# Shaping a nanobody against a YdhG-like protein

An arginine on one of the target's loops is the landmark of this binding site, and the starting nanobody surrounds it with side chains from its binding loops and its framework. The target is a YdhG-like domain-containing protein from Micrococcales. All structures and outcomes described here are model predictions, not experimental results.

The target sequence is: MAPFETVEAYLSALSGPSRDAVERLRATILAELPGAEERISYGIPAFFVDGRVAMYVAGWKGHVSVYPIPEGDEAYAAETAPYVAGRGTLKFPLSAPLPLELVARTARLHLNRVRGTGQPAG

The starting nanobody is: QVQLVESGGGLVQAGGSLRLSCTASGRTSNILDMAWFRQAPGKEREFLATVMLIFGITYYMDSVKGRFTISRDKGKNTVYLQMDSLKPEDTAVYYCTARRMGYDSTEYWGQGTQVTVSS

Numbering runs sequentially along each chain and follows no antibody scheme. The arginine is target R87. It forms a salt bridge with binder D33 and lies against binder A35, F37, F47, T50 and R99. The site also includes the target aromatics Y42, Y56, W60 and Y67, and a loop carrying P68 and I69. Every swap is made in the binder, and each candidate is built from the best design so far and compared with it.

## The arginine pocket and the aromatic face

The first candidate combines I31L, A35E and A98W. Binder I31 grazes target Y42, A35 rests on target R87, and A98 just reaches that arginine. Together the swaps appear detrimental to predicted binding, and the starting design stays. The model cannot place this candidate with confidence. Glutamate might seem a natural partner for arginine, but replacing both alanines with larger residues may overfill the space around it.

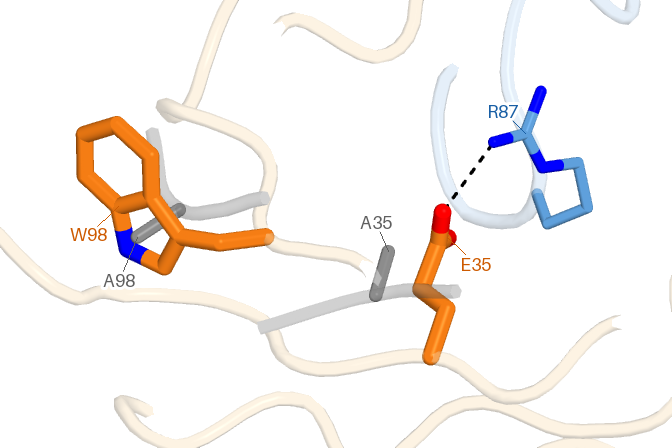
A35E and A98W beside target R87, with old side chains in gray, new ones in orange and target residues in blue. Here and below, any dashes link polar atoms that lie close in one sampled model; the text goes by what most predictions agree on, which may be fewer bonds.

Next come I57M in CDR2 and M101L in CDR3. Binder I57 lies on target P68, while M101 sits among target Y42, W60 and Y67. In short, binding is likely better, and both swaps are carried forward. M57 keeps P68 and extends to target R113, while L101 trades Y42 for target I44. A longer chain at one site and a compact, branched one at the other may each fit better, but their contributions cannot be separated.

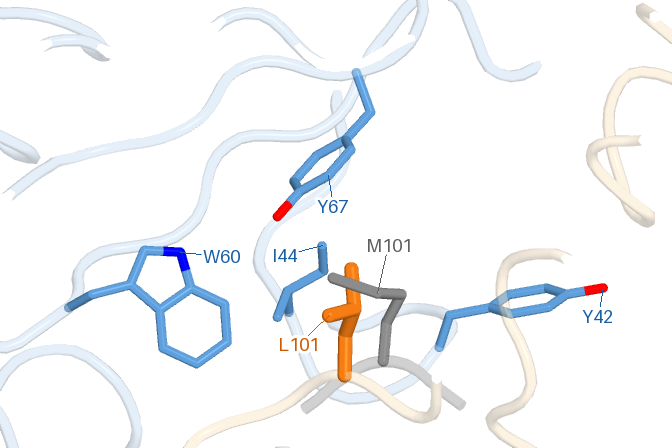
M101L among target Y42, I44, W60 and Y67.

The swap I54P changes a CDR2 residue that touches target Y42, V53 and Y56. With it included, the binder is predicted to outbind the best design so far, so proline stays. It keeps both tyrosines and gives up V53. Since no contact is added, the benefit may come from proline stiffening the loop while presenting a nonpolar ring to the aromatics.

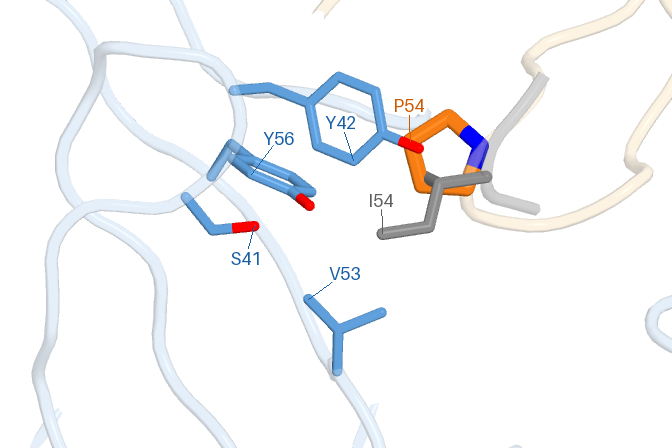
I54P near target S41, Y42, V53 and Y56.

The following candidate pairs A98S with D104M, both in CDR3. Binder A98 is only in marginal contact with target R87, and D104 has no steady partner. Predicted binding deteriorates, and neither swap is kept. S98 is just as marginal and M104 also finds no partner, so the contacts do not explain the loss.

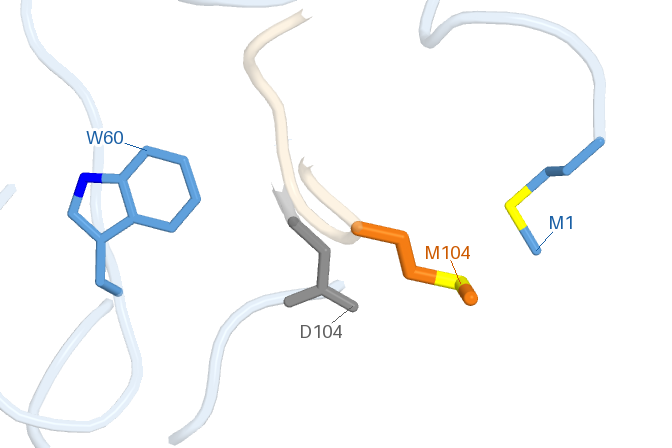
D104M with target M1 and W60.

Another candidate introduces L32Y, A35L and P54R. Binder L32 leans on target Y67, A35 brushes target R87, and P54 lies against target Y42 and Y56. The expected effect is to weaken binding greatly, and the set is dropped. No reliable pose emerges. Every replacement is larger than the original, so crowding is plausible, though no single swap can be blamed.

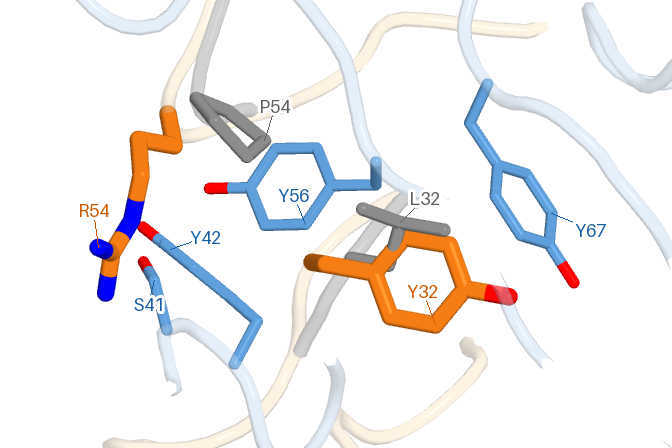
P54R and L32Y, laid onto the earlier design's pose, with target S41, Y42, Y56 and Y67.

The swaps A35S, P54T and M57I alter the alanine beside target R87, the proline on target Y42 and Y56, and the methionine on target P68 and R113. This binder is a weaker predicted hit than the best design so far and is set aside. T54 and the backbone of binder G102 form hydrogen bonds with Y42, and binder L32 now touches it too. However, I57 falls short of R113, and binder D33 loses its salt bridge to R87 although S35 still skims the arginine. The new hydrogen bonds apparently do not repay those losses.

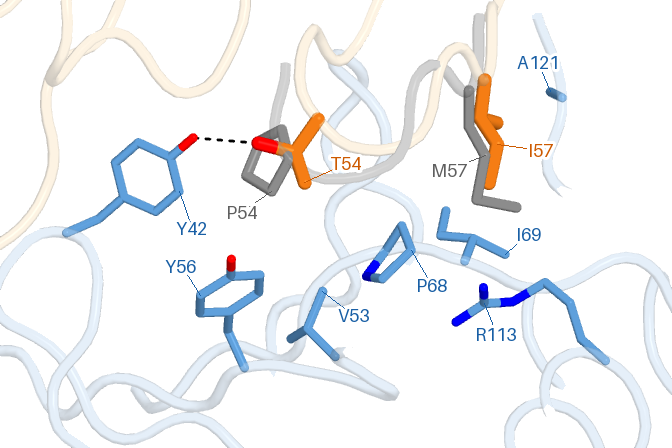
M57I and P54T with target Y42, V53, Y56, P68, I69 and R113.

## The rim and the approach to R87

One candidate spans all the CDRs with N30G, M52L and G102I. Binder N30 touches target Y42, M52 covers target Y67, P68 and G88, and G102 lightly meets target Y10, G43, I44 and W60. The combination appears inconsequential for predicted binding and is not adopted. G30 eases off Y42, L52 loses Y67, and I102 skims the target's N-terminus and G43. Binder Y103 gains a hydrogen bond to the backbone of target A2, so small gains and losses may cancel.

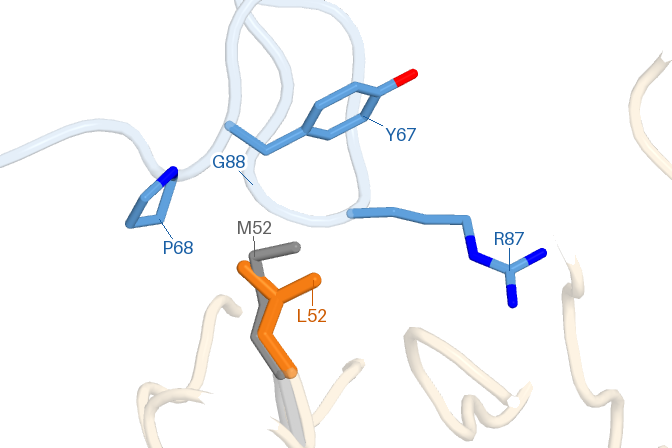
M52L beside target Y67, P68, R87 and G88.

The next pair is A35N and S105R, replacing the alanine at the edge of target R87 and a serine resting on target W60. Binding is likely far worse, and both are discarded. N35 presses on R87, while R105 has no steady partner. The binder also loses the D33 salt bridge, the R99 hydrogen bond to the R87 backbone, and the packing of Y59 on target I69. That salt bridge also vanishes in the candidate with S35, which suggests that a polar residue here disturbs how the arginine is held.

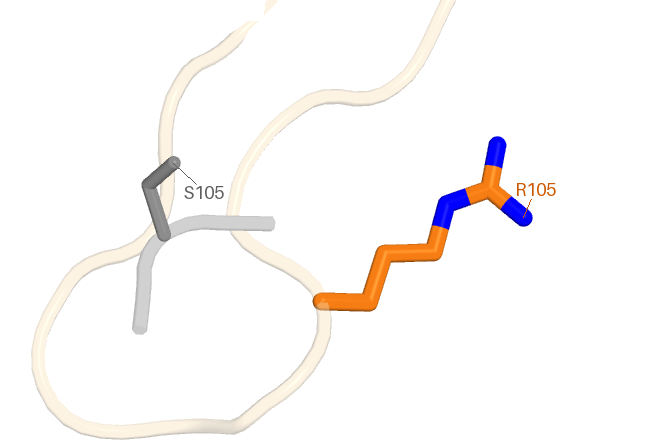
S105R, with the old binder laid onto the new pose and no target residue close enough to be drawn.

The single swap T97V replaces a hydroxyl with a methyl group on a residue that hardly reaches target R87. With it, the binder is expected to track the best design so far closely, and threonine remains. Valine makes the same slight contact, suggesting that the hydroxyl contributes little in this design.

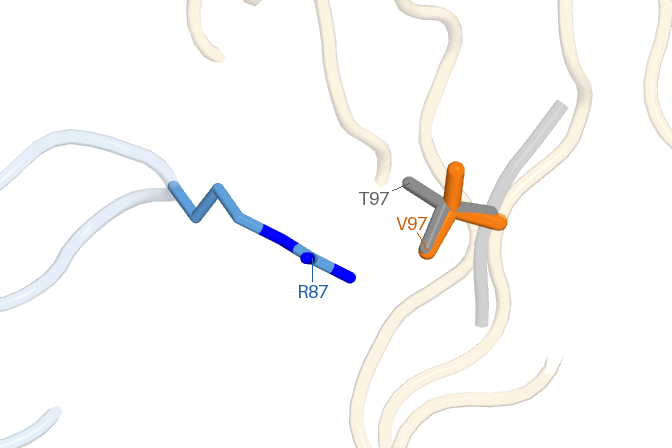
T97V beside target R87.

A further candidate carries D33Y, L101V and S105F. Binder D33 supplies the salt bridge to target R87, L101 nestles against target I44, W60 and Y67, and S105 touches W60. Predicted binding deteriorates sharply, so none is kept. The model finds no trustworthy pose. Removing the charge that pairs with R87 is a likely cause, but the shorter valine or bulky phenylalanine could also contribute.

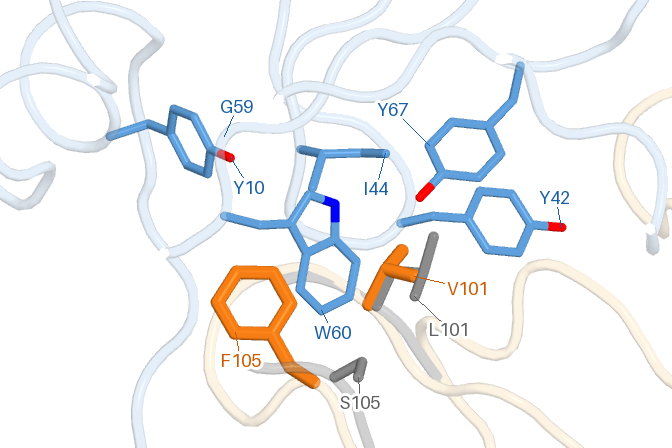
L101V and S105F with target Y10, Y42, I44, W60 and Y67.

## The I69 loop and the W60 edge

The swap Y59L changes a CDR2 tyrosine that lies on target I69 and G88 and hydrogen-bonds to the I69 backbone. Its predicted effect is to weaken binding greatly, and tyrosine stays. L59 touches target R87 instead, binder M52 loses G88, and binder F55 picks up target Y67. Leucine has neither the reach of the ring nor its hydroxyl, which probably leaves the I69 loop without an anchor.

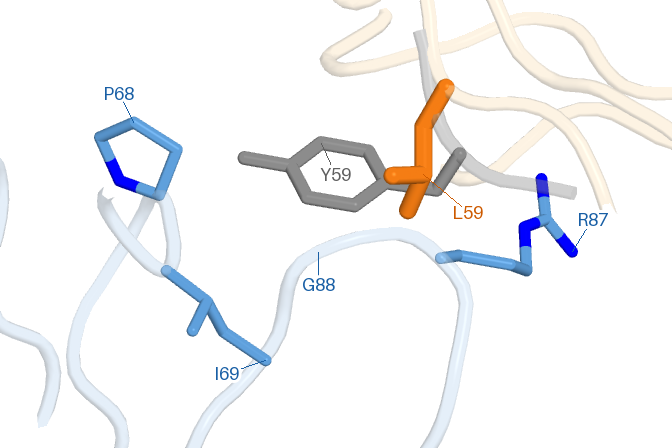
Y59L with target P68, I69, R87 and G88.

With S105E, the serine on target W60 becomes a longer, acidic residue. The result is a stronger predicted hit than the best design so far, and the swap is carried forward. E105 still lies on W60, while binder F55 gains target M55 and binder L101 loses target Y67. These shifts do not clearly explain the gain. Length alone seems unlikely to, since arginine in an earlier combination does not hold W60; the negative charge may matter.

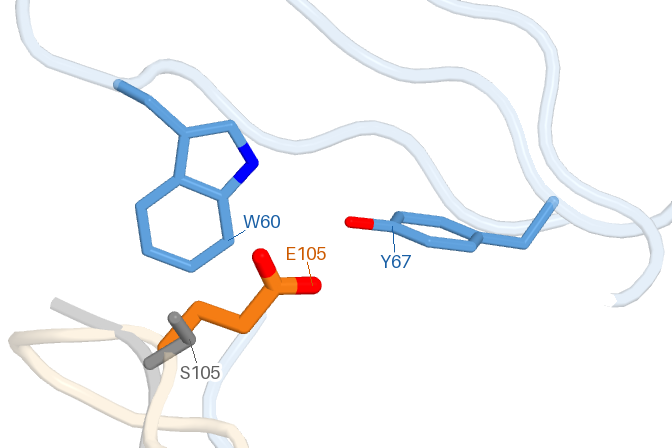
S105E near target W60 and Y67.

The next candidate joins L32F, Y103I and D104E. Binder L32 touches target Y67, Y103 rests on target M1 and F4, and D104 now grazes target W60. The set appears beneficial to predicted binding, and all of it is kept. F32 spans target Y42, Y56 and Y67, and I103 settles against target F4, A13 and L14, while E104 remains peripheral. Binder L101 regains Y67, although binder R99 loses its hydrogen bond to the backbone of target R87. Broader nonpolar packing is the likely source of the gain.

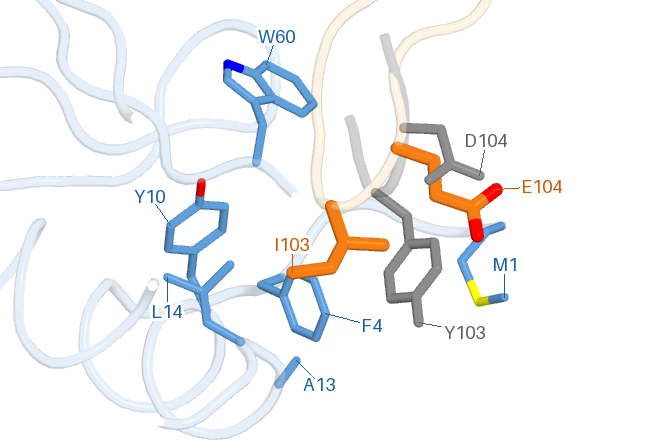
Y103I and D104E with target M1, F4, Y10, A13, L14 and W60.

The swap E104D restores the shorter acid at a position that only brushes target W60. The likely result is no change in binding, and E104 stays. Aspartate makes the same faint contact. This points to L32F, Y103I or both as the source of the previous gain.

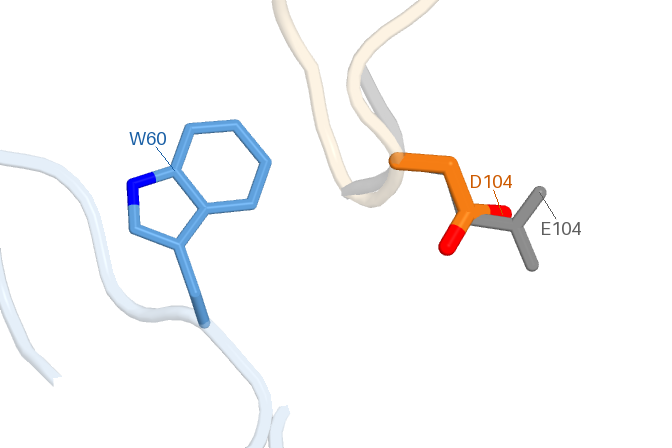
E104D beside target W60.

## The tyrosine cluster

The swap F32R puts a charged chain in place of the ring spanning target Y42, Y56 and Y67. With it, the binder is predicted to fall far short of the best design so far, and it is rejected. R32 holds only Y67, and binder I103 loses target L14. Arginine can stack on aromatics, but here it seems unable to fill the cluster, and its charge may be costly to bury.

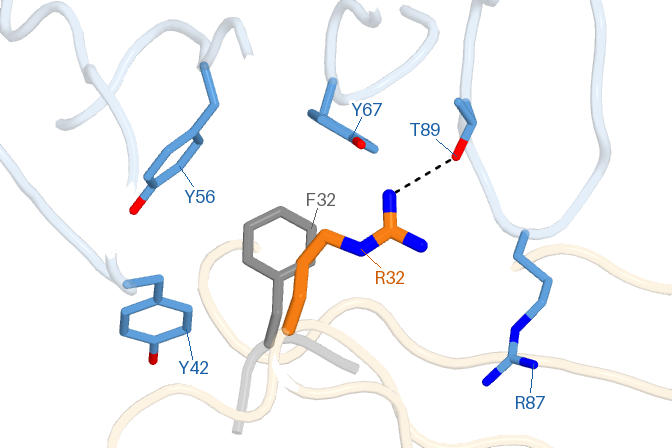
F32R with target Y42, Y56, Y67, R87 and T89.

The swap F32Y adds just a hydroxyl to that same ring among the target's tyrosines. Predicted binding deteriorates, so phenylalanine remains. Y32 keeps Y56 and Y67 but loses Y42. Binder M52 and F55 both come off Y67, and M52 also leaves target G88. The hydroxyl probably shifts the ring and its neighbors, so being aromatic is not sufficient here.

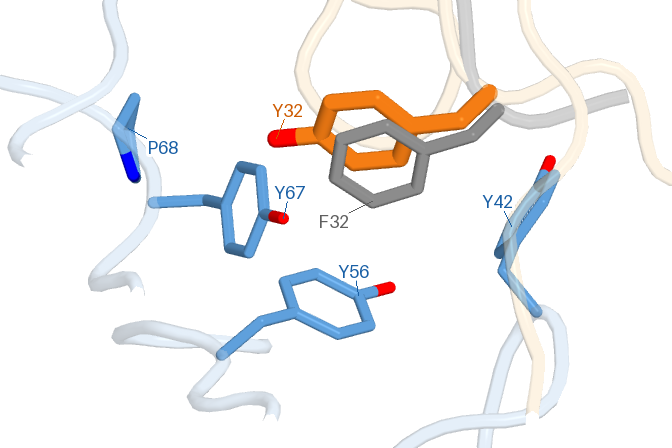
F32Y with target Y42, Y56, Y67 and P68.

Another candidate combines P54E, R99T and E104R. Binder P54 sits on target Y42 and Y56, and E104 skims target W60. Binder R99 lies against target R87, despite their like charges, and hydrogen-bonds to target T89. The expected effect is to weaken binding, and the swaps are dropped. E54 hydrogen-bonds to Y42 and touches target V53 but leaves Y56, while R104 stays peripheral. T99 and binder T97 hydrogen-bond to R87, and binder F55 trades target Y67 for R113. The bond to T89 is gone, as is the one from binder Y59 to the target I69 backbone. These losses may outweigh any relief from charge repulsion.

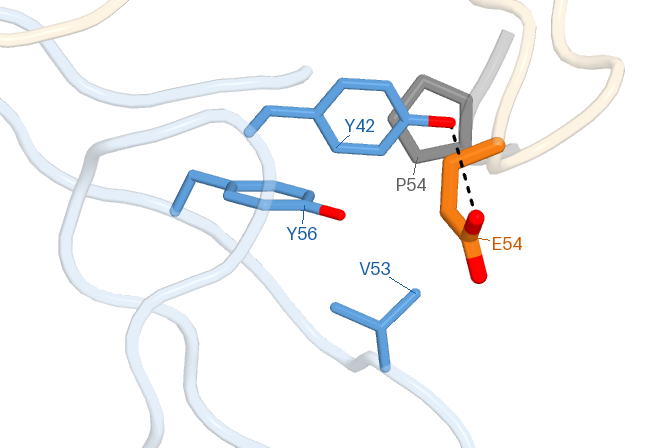
P54E with target Y42, V53 and Y56.

## What the target wants

The best design overall carries L32F, I54P, I57M, M101L, Y103I, D104E and S105E. It is predicted to bind far better than the starting nanobody, and its modelled interface is confident.

Its sequence is: QVQLVESGGGLVQAGGSLRLSCTASGRTSNIFDMAWFRQAPGKEREFLATVMLPFGMTYYMDSVKGRFTISRDKGKNTVYLQMDSLKPEDTAVYYCTARRLGIEETEYWGQGTQVTVSS

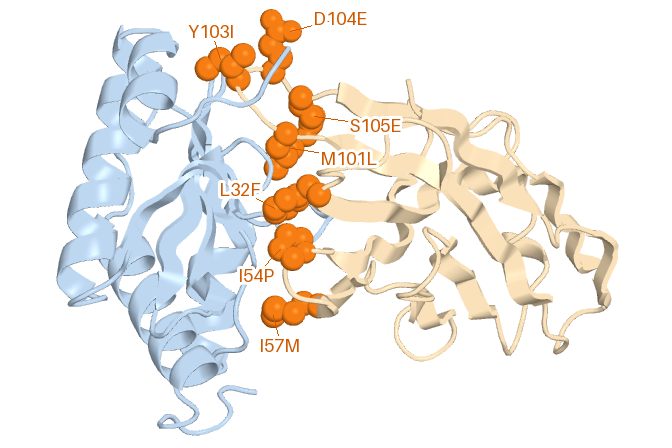
The final complex, with the target in pale blue, the binder in pale orange and side chains that differ from the start as orange spheres.

The predictions favor an undisturbed pocket for target R87. Binder D33 and, in the final model, E107 supply salt bridges, while F37, F47, T50 and R99 enclose the side chain. Alanine is the safest choice at binder positions 35 and 98, since every candidate changing either fares worse, though always alongside other swaps.

On the target's tyrosine cluster, the predictions favor nonpolar rings: phenylalanine at binder position 32 and proline at 54, supported by M52 and F55. Binder Y59 anchors the target I69 loop with its ring and hydroxyl, and M57 covers target P68. In CDR3, the favored designs place leucine at 101 against target I44, W60 and Y67, isoleucine at 103 against target F4, A13 and L14, and glutamate at 105 on W60. Binder position 104 accepts either acid, and 97 accepts threonine or valine.

The predictions argue against a charge or hydroxyl at binder position 32, against trading Y59 for leucine, and against combinations that crowd R87 or break its salt bridge with D33. New hydrogen bonds do not appear to make up for losing the established packing and anchors.